# Redesigning a nanobody against archease

Target, protein archease from Euryarchaeota: MRKWEHYEHTADIGVRGYGSTLEEAFEAVALGLFDVMVNVKKVEPKECREVEVEEEDLEALLYSFLEELLVLHDMEGLVFGDVKVRIEKTENGYKLKAKACGEVLNPEKHEPKEEVKAITYHDMKIEKLPDGRWMAQFVPDL

Starting nanobody, numbered sequentially like the target: DVQLVESGGGLVQPGGSLRLSCAASESFRIYRPMAWYRQGPGEQRELVAVIFVSGIIVYADSVKGRFTISRDNAKNMVYLLMSNLRPEDTAVYYCNRGKRSPWGQGTQVTVSS

A model of the two together, with the target as the first chain:
């Protein structure tokens, strides 16, 4: 049920993800982020990375989660096409664990699109929609 | 915005070599992946090589074994050493950190017999 889309936002591209759970919405936003950079549907799950972040609120949690994925891309050239997220409420906020799977960028296979300079809080929203789905969105710095 | 200025292009015979340079402005403070792109006559701009922060390098298949990307983080410089050049390598070469960032004028490489 998870789904992402891109939307226009000034000179950048906004990323919006939907899911039946908060975790699925986070997964969708992560996939939408990588689809800004490559054709994410052509990414095979050849190797995986686990990330763990903890923050006081959901917006900070989304930011830190996406930042960890972007750091892995910038450091190691990984693009992720499969992401699983678990979120737990803690006494001081939220804890997120994720497993992201993909492979090193292959220009012929993955069809490079844009580069992402940074995760931002710009236009960031996380909300439960009237239809019962969760939605998360933000605008990366391209 | 970081400004990137390409240089080192020229006219070269097939089989020849050139070294391209890309200088970043003094305001560049963030280590990021760096890339070379090229655009041939009537063609779309294509990715040639990327060097990631850890030093992992990815090349387009068309240039593997012939081109070498490198960088000097202390000087904010990125290089592209091109060897065994072919006529199909003729293009304007650009250094960039993302397609949405402003493109410089590039540096022309012409491989002609």
């Amino acid at each position: 049920m998870r789904k992402w889309e891109h939307y226009e936002h000034t000179a950048d591209i906004g990323v919006r993800g939907y899911g039946s759970t908060l975790e699925e919405a986070f997964e969708a936003v992560a996939l939408g982020l990588f689809d800004v950079m490559v054709n994410v549907k052509k990414v095979e799950p050849k190797e995986c990375r686990e990330v763990e972040v903890e923050e006081e609120d959901l917006e900070a949690l989304l930011y830190s989660f996406l930042e960890e994925l972007l750091v892995l891309h910038d450091m190691e050239g990984l693009v992720f096409g499969d992401v699983k997220v678990r979120i737990e409420k803690t006494e001081n906020g939220y804890k997120l664990k994720a497993k992201a799977c993909g492979e090193v960028l292959n220009p012929e296979k993955h069809e490079p699109k844009e580069e992402v300079k940074a995760i931002t809080y710009h236009d960031m929203k996380i909300e439960k929609l009237p239809d019962g789905r969760w939605m998360a969105q933000f605008v990366p710095d391209l | 915005d970081v400004q990137l200025v390409e240089s080192g292009g020229g006219l070269v015979q097939p089989g020849g070599s050139l070294r391209l340079s890309c200088a970043a402005s003094e305001s560049f403070r963030i280590y990021r992946p760096m890339a070379w792109y090229r655009q041939g006559p009537g063609e779309q701009r294509e990715l040639v090589a990327v060097i990631f922060v850890s030093g992992i390098i990815v090349y387009a298949d068309s240039v593997k074994g012939r081109f070498t990307i490198s960088r000097d983080n202390a000087k904010n410089m990125v290089y592209l050493l091109m060897s065994n050049l072919r006529p199909e390598d003729t293009a304007v070469y650009y250094c960039n950190r993302g397609k949405r960032s402003p493109w410089g004028q590039g540096t022309q490489v012409t491989v002609s017999s």

Every structure and change in binding here is predicted, not measured.

## Phenylalanine 52 to leucine, valine 53 to serine

Does this mutant gain or lose affinity? It is predicted to lose a great deal against the starting design, our first template. In that design, Phe52 in CDR2 rests against the target's His73, Asp74, Gly77 and Leu105, with Val53 against Asp74 and Met75. The mutant has no reliable docking position, perhaps because smaller side chains cover this patch poorly.

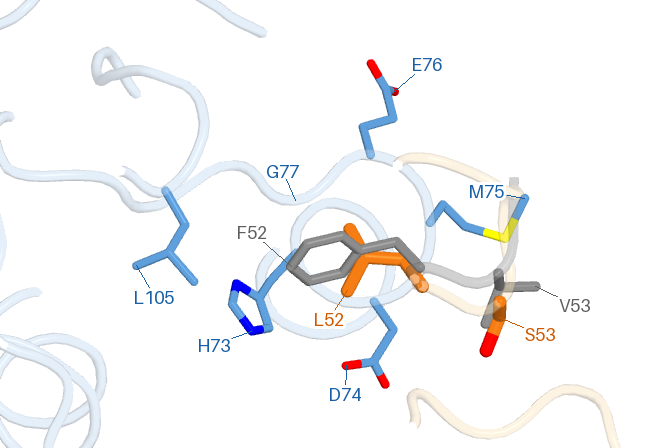
Leu52 and Ser53 overlaid on the template's pose near target His73, Asp74 and Leu105, with old side chains gray, new ones orange and target residues blue. The close-ups each come from a single predicted structure, whose polar contacts are dashed; the discussion ignores those that don't recur across predictions.

## Proline 33 to threonine, phenylalanine 52 to tyrosine

Does binding improve over the template? No, predicted binding declines sharply. Pro33 in CDR1 lies against the target's Asp74. Threonine removes its rigid ring, while tyrosine adds a hydroxyl at 52. With no convincing pose, the contacts cannot say which matters.

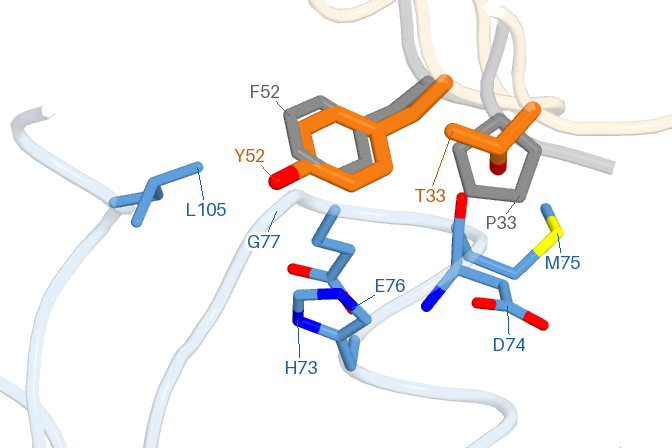
Thr33 and Tyr52 overlaid on the template's pose near target Asp74 and Leu105.

## Isoleucine 56 to serine, valine 58 to leucine, glycine 98 to tyrosine

Would these replacements make the binder better? Probably not; it looks far worse in the prediction. Ile56 and Val58 in CDR2 meet the target's Glu76 and Pro107 respectively, and Gly98 in CDR3 grazes its Glu115. Lost nonpolar contact or added bulk could be responsible, but the mutant cannot be placed reliably.

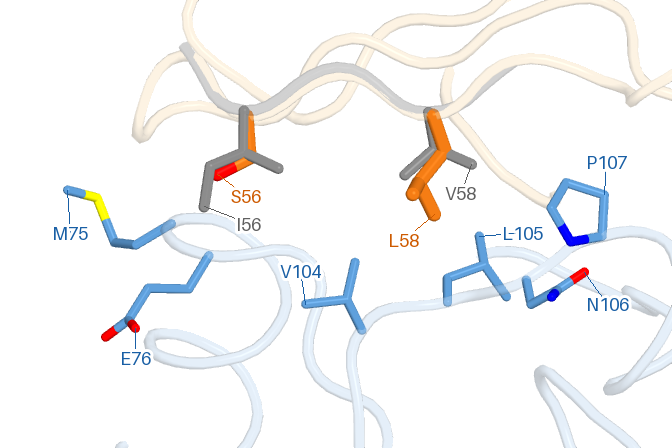
Ser56 and Leu58 overlaid on the template's pose near target Glu76 and Pro107.

## Proline 33 to asparagine, serine 54 to glycine

Does binding survive intact? Yes, and it is predicted to improve. Where proline only touched the target's Asp74, Asn33 hydrogen-bonds to both Asp74 and Glu115, as a neutral amide can between acids. Ser54 bonded to the target's Met75 backbone; Gly54 bonds to the Asp74 backbone instead, possibly helped by glycine's flexibility. The binder's Arg100 also switches its salt bridge from the target's Glu114 to Glu8. The two replacements share the credit, and this mutant becomes the template.

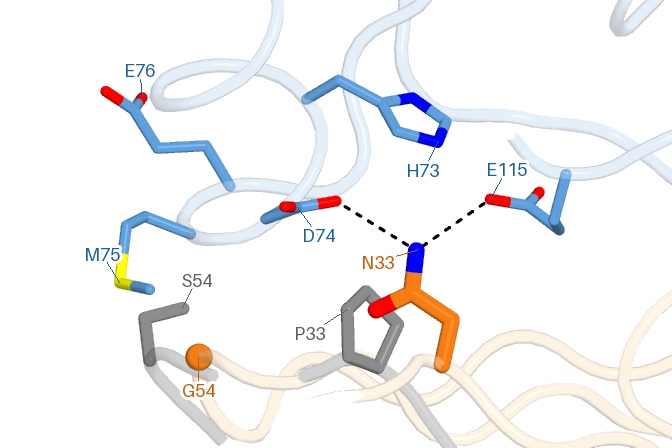
Asn33 and Gly54 near target Asp74, Met75 and Glu115.

## Arginine 32 to glycine, asparagine 33 to threonine

Gain, loss or no change? A predicted loss. Arg32 lies along the target's Lys117, whereas glycine makes no lasting contact. Thr33 touches the target's Glu115 but loses asparagine's hydrogen bonds, so a looser CDR1 grip is a plausible cause.

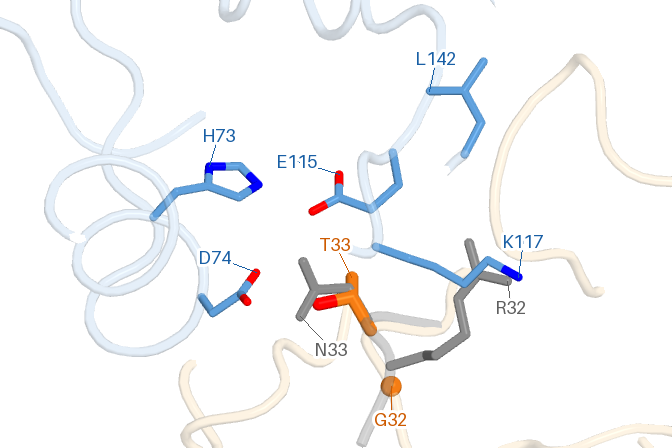
Gly32 and Thr33 near target Asp74, Glu115 and Lys117.

## Arginine 32 to lysine, phenylalanine 52 to tryptophan, tyrosine 59 to phenylalanine

How does this mutant compare with the template? It is predicted to fall far short. Yet Lys32 keeps contact with the target's Lys117 and adds a salt bridge to its Asp74. Trp52 retains phenylalanine's partners and hydrogen-bonds to the target's His73, while position 59 stays peripheral. These contacts do not explain the drop.

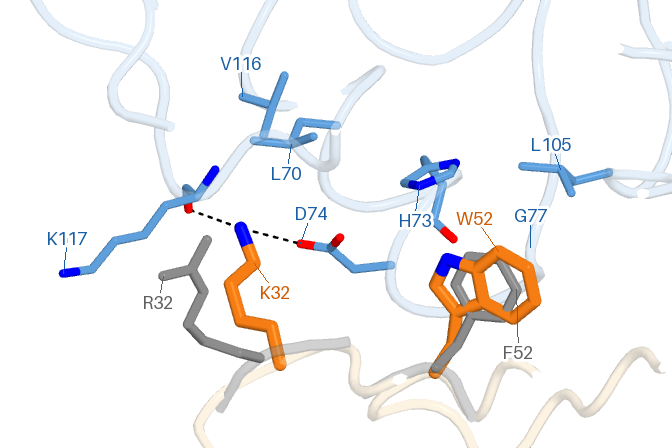
Lys32 and Trp52 near target His73, Asp74 and Lys117.

## Phenylalanine 52 to methionine, glycine 54 to arginine, arginine 100 to proline

Is affinity gained or lost? Much is expected to be lost, and no dependable pose emerges. Methionine lacks the flat ring at 52, and arginine may crowd position 54. Proline at 100 has neither the charge that paired with the target's Glu8 nor a backbone NH to donate. Any of these could contribute.

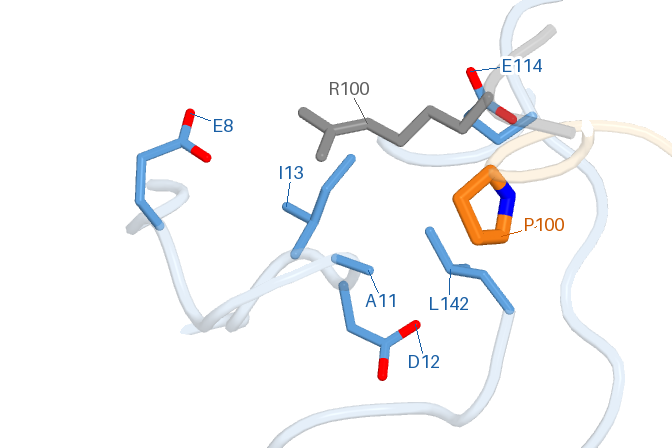
Pro100 overlaid on the template's pose near target Glu8, Ile13 and Glu114.

## Asparagine 33 to aspartate, isoleucine 56 to alanine, glycine 98 to asparagine

Has binding improved here? No, modelled binding declines steeply, leaving the pose uncertain. Aspartate puts a negative charge where Asn33 bonded to the target's Asp74 and Glu115, so repulsion is a reasonable suspect. However, Ala56 also offers less surface to the target's Glu76, and Asn98 adds bulk near its Glu114.

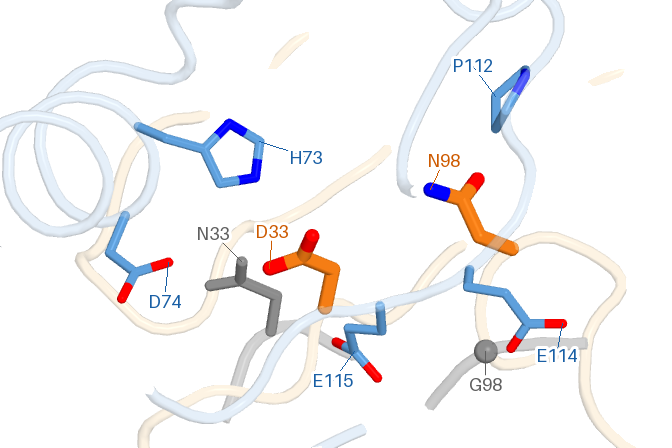
Asp33 and Asn98 near target Asp74, Glu114 and Glu115.

## Tyrosine 31 to leucine, phenylalanine 52 to tyrosine, isoleucine 56 to alanine

Would this combination make a better binder? Probably not; the prediction is worse. Position 31 has no steady contact before or after, and Ala56 still reaches the target's Glu76. Tyr52 loses phenylalanine's contact with the target's Leu105, perhaps because a hydroxyl suits that nonpolar neighbor poorly. The binder's Arg100 also loses its salt bridge to the target's Glu8.

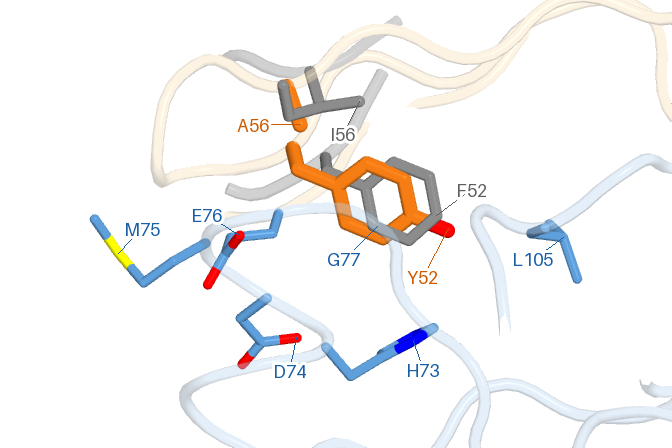
Tyr52 and Ala56 near target His73, Glu76 and Leu105.

## Arginine 32 to alanine, phenylalanine 52 to glutamate, glycine 54 to alanine

Does binding come through intact? No, it is predicted to weaken greatly, with no settled pose. Ala32 lacks the reach that brought arginine to the target's Lys117. Glu52 trades a ring for an acid near the target's Asp74, and Ala54 adds a methyl beside that same residue. Repulsion and poorer fit may both contribute.

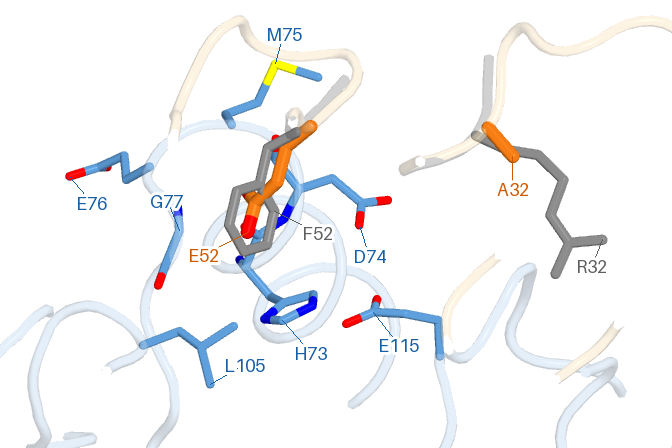
Ala32 and Glu52 overlaid on the template's pose near target His73, Asp74 and Leu105.

## Phenylalanine 28 to glycine, isoleucine 56 to valine, serine 101 to glycine

Is this a gain, a loss or neither? A predicted gain, making this mutant the new template. Positions 28 and 101 have no steady target contact before or after, and Val56 meets the target's Glu76 as isoleucine did.

The differences appear elsewhere. The binder's Arg32 forms a salt bridge with the target's Asp74, and its Arg97 bonds to the target's Leu142 backbone, although Asn33 lets go of Glu115. The glycines may let CDR1 and CDR3 settle differently, but no single replacement can take the credit.

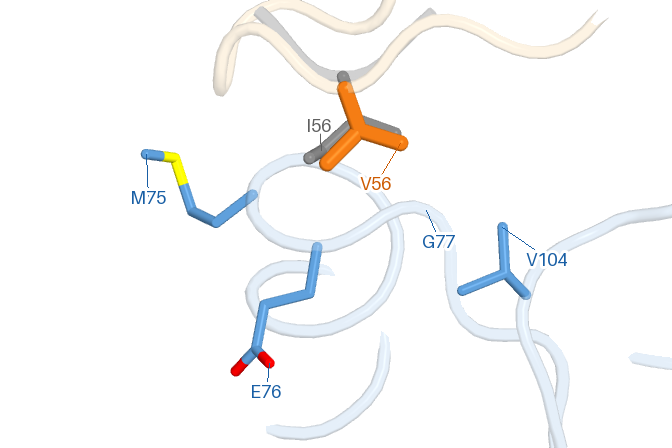
Val56 near target Met75, Glu76 and Gly77.

## Glycine 54 to alanine, tyrosine 59 to tryptophan, arginine 97 to glutamate

How does this one stand against the template? It is expected to underperform badly. Ala54 touches the target's Met75 but loses glycine's backbone bond to Asp74. Glu97 exchanges arginine's bond to the target's Leu142 for a salt bridge with Lys117, and position 59 still only brushes its Pro107. The new charge pair apparently cannot offset the other changes.

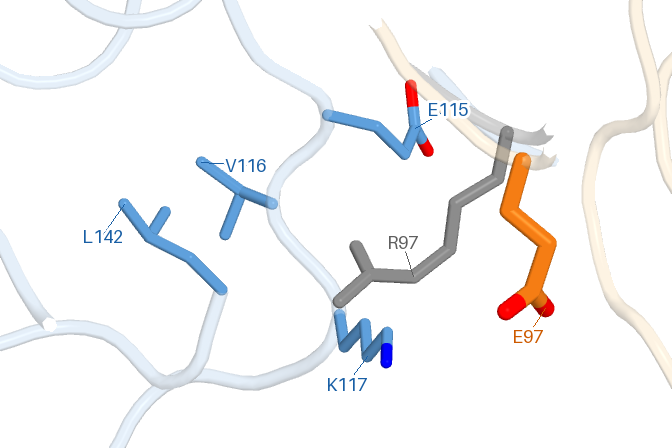
Glu97 near target Lys117 and Leu142.

## Arginine 32 to glutamine, asparagine 33 to glutamate

Does affinity rise or fall? It is predicted to fall. Gln32 loses arginine's salt bridge to the target's Asp74 and its hydrogen bond to the Lys117 backbone. Glu33 gives up asparagine's bond to Asp74 and sits close to both that acid and the target's Glu115. Making CDR1 more negative seems a poor match for this patch.

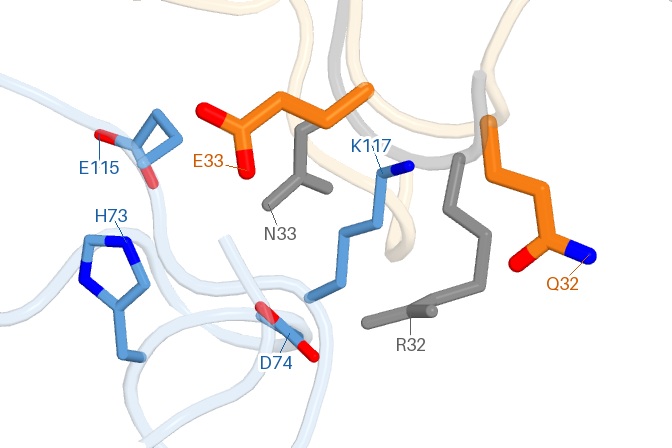
Gln32 and Glu33 near target Asp74, Glu115 and Lys117.

## Glycine 54 to phenylalanine, valine 56 to proline, arginine 100 to leucine

Is binding better than the template's? No, computed binding is far weaker. Phe54 touches the target's Asp74 and Met75 but loses the backbone bond, while Pro56 keeps contact with Glu76 and adds Met75. Leu100 retains a backbone bond to the target's Glu114, but loses arginine's salt bridge there and its reach to Ala11 and Leu142. Added nonpolar contact seems a poor trade for these polar links.

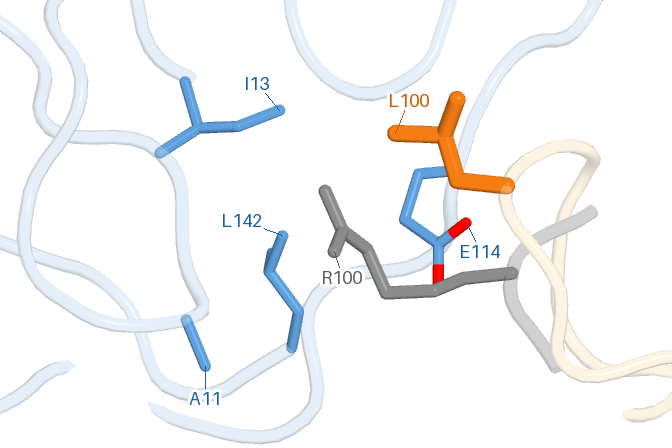
Leu100 near target Ala11, Glu114 and Leu142.

## Asparagine 33 to arginine, phenylalanine 52 to asparagine, valine 53 to leucine

Would these changes help? Probably not; predicted binding is much worse, and no trustworthy pose appears. All three original residues contact the target's Asp74. Arginine could complement its charge, but Asn52 removes the aromatic surface and Leu53 adds bulk, so arginine cannot be judged alone.

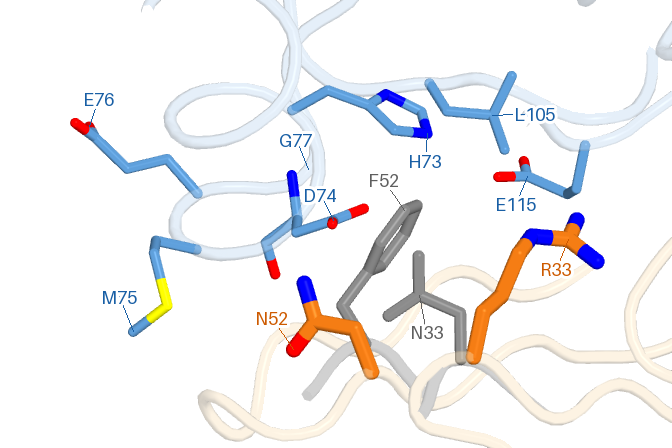
Arg33 and Asn52 overlaid on the template's pose near target His73, Asp74 and Glu115.

## Valine 56 to asparagine, valine 58 to leucine, glycine 98 to phenylalanine

Does binding hold up? No, it is predicted to weaken severely. Asn56 makes the contact with the target's Glu76 polar, Leu58 enlarges the one with its Pro107, and Phe98 adds a ring where glycine skimmed its Lys113 to Glu115. Crowding is possible, though unconfirmed without a reliable pose.

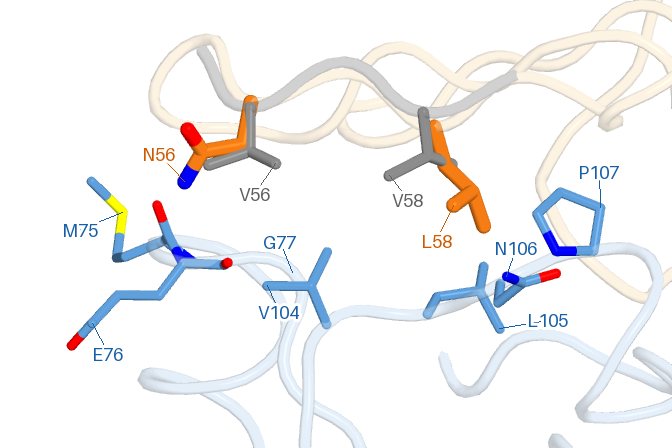
Asn56 and Leu58 overlaid on the template's pose near target Glu76 and Pro107.

## What archease wants from a binder

The best design carries phenylalanine 28 to glycine, proline 33 to asparagine, serine 54 to glycine, isoleucine 56 to valine and serine 101 to glycine. It is predicted to bind far better than the start, with a confidently modelled interface.

Its sequence: DVQLVESGGGLVQPGGSLRLSCAASESGRIYRNMAWYRQGPGEQRELVAVIFVGGVIVYADSVKGRFTISRDNAKNMVYLLMSNLRPEDTAVYYCNRGKRGPWGQGTQVTVSS

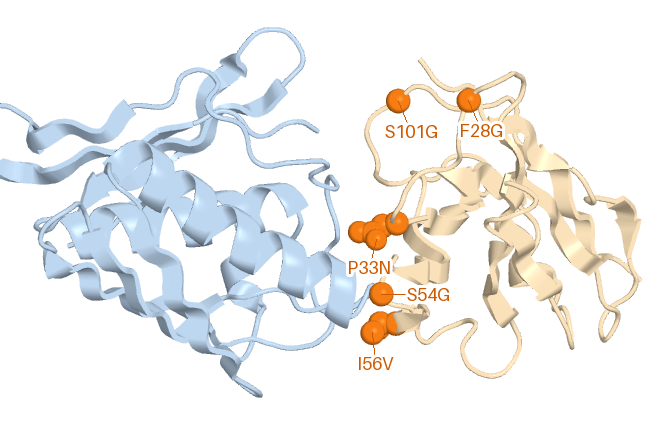
The whole final complex, with the target pale blue, the binder pale orange and side chains that differ from the start as orange spheres.

The predictions favor a binder gathered around the target's Asp74: positive Arg32 for a salt bridge, neutral Asn33 for a hydrogen bond, compact Val53 against it and Gly54 for a backbone bond. Beside them, Phe52 supplies a plain aromatic ring reaching from the target's His73 to Leu105.

Further along, they favor modest nonpolar side chains: Val56 against the target's Glu76, Val58 against its Pro107, and framework Leu47 against its Pro107 and Pro112. In CDR3, long basic side chains fit, with Arg97 reaching the target's Leu142, Lys99 its Lys113, and Arg100 its Glu114 and Ala11.

The predictions discourage acids at 33, replacing Arg32, Phe52 or Arg100, and enlarging Gly54, Val58 or Gly98. Every mutant combines replacements, so these remain inferences about individual positions.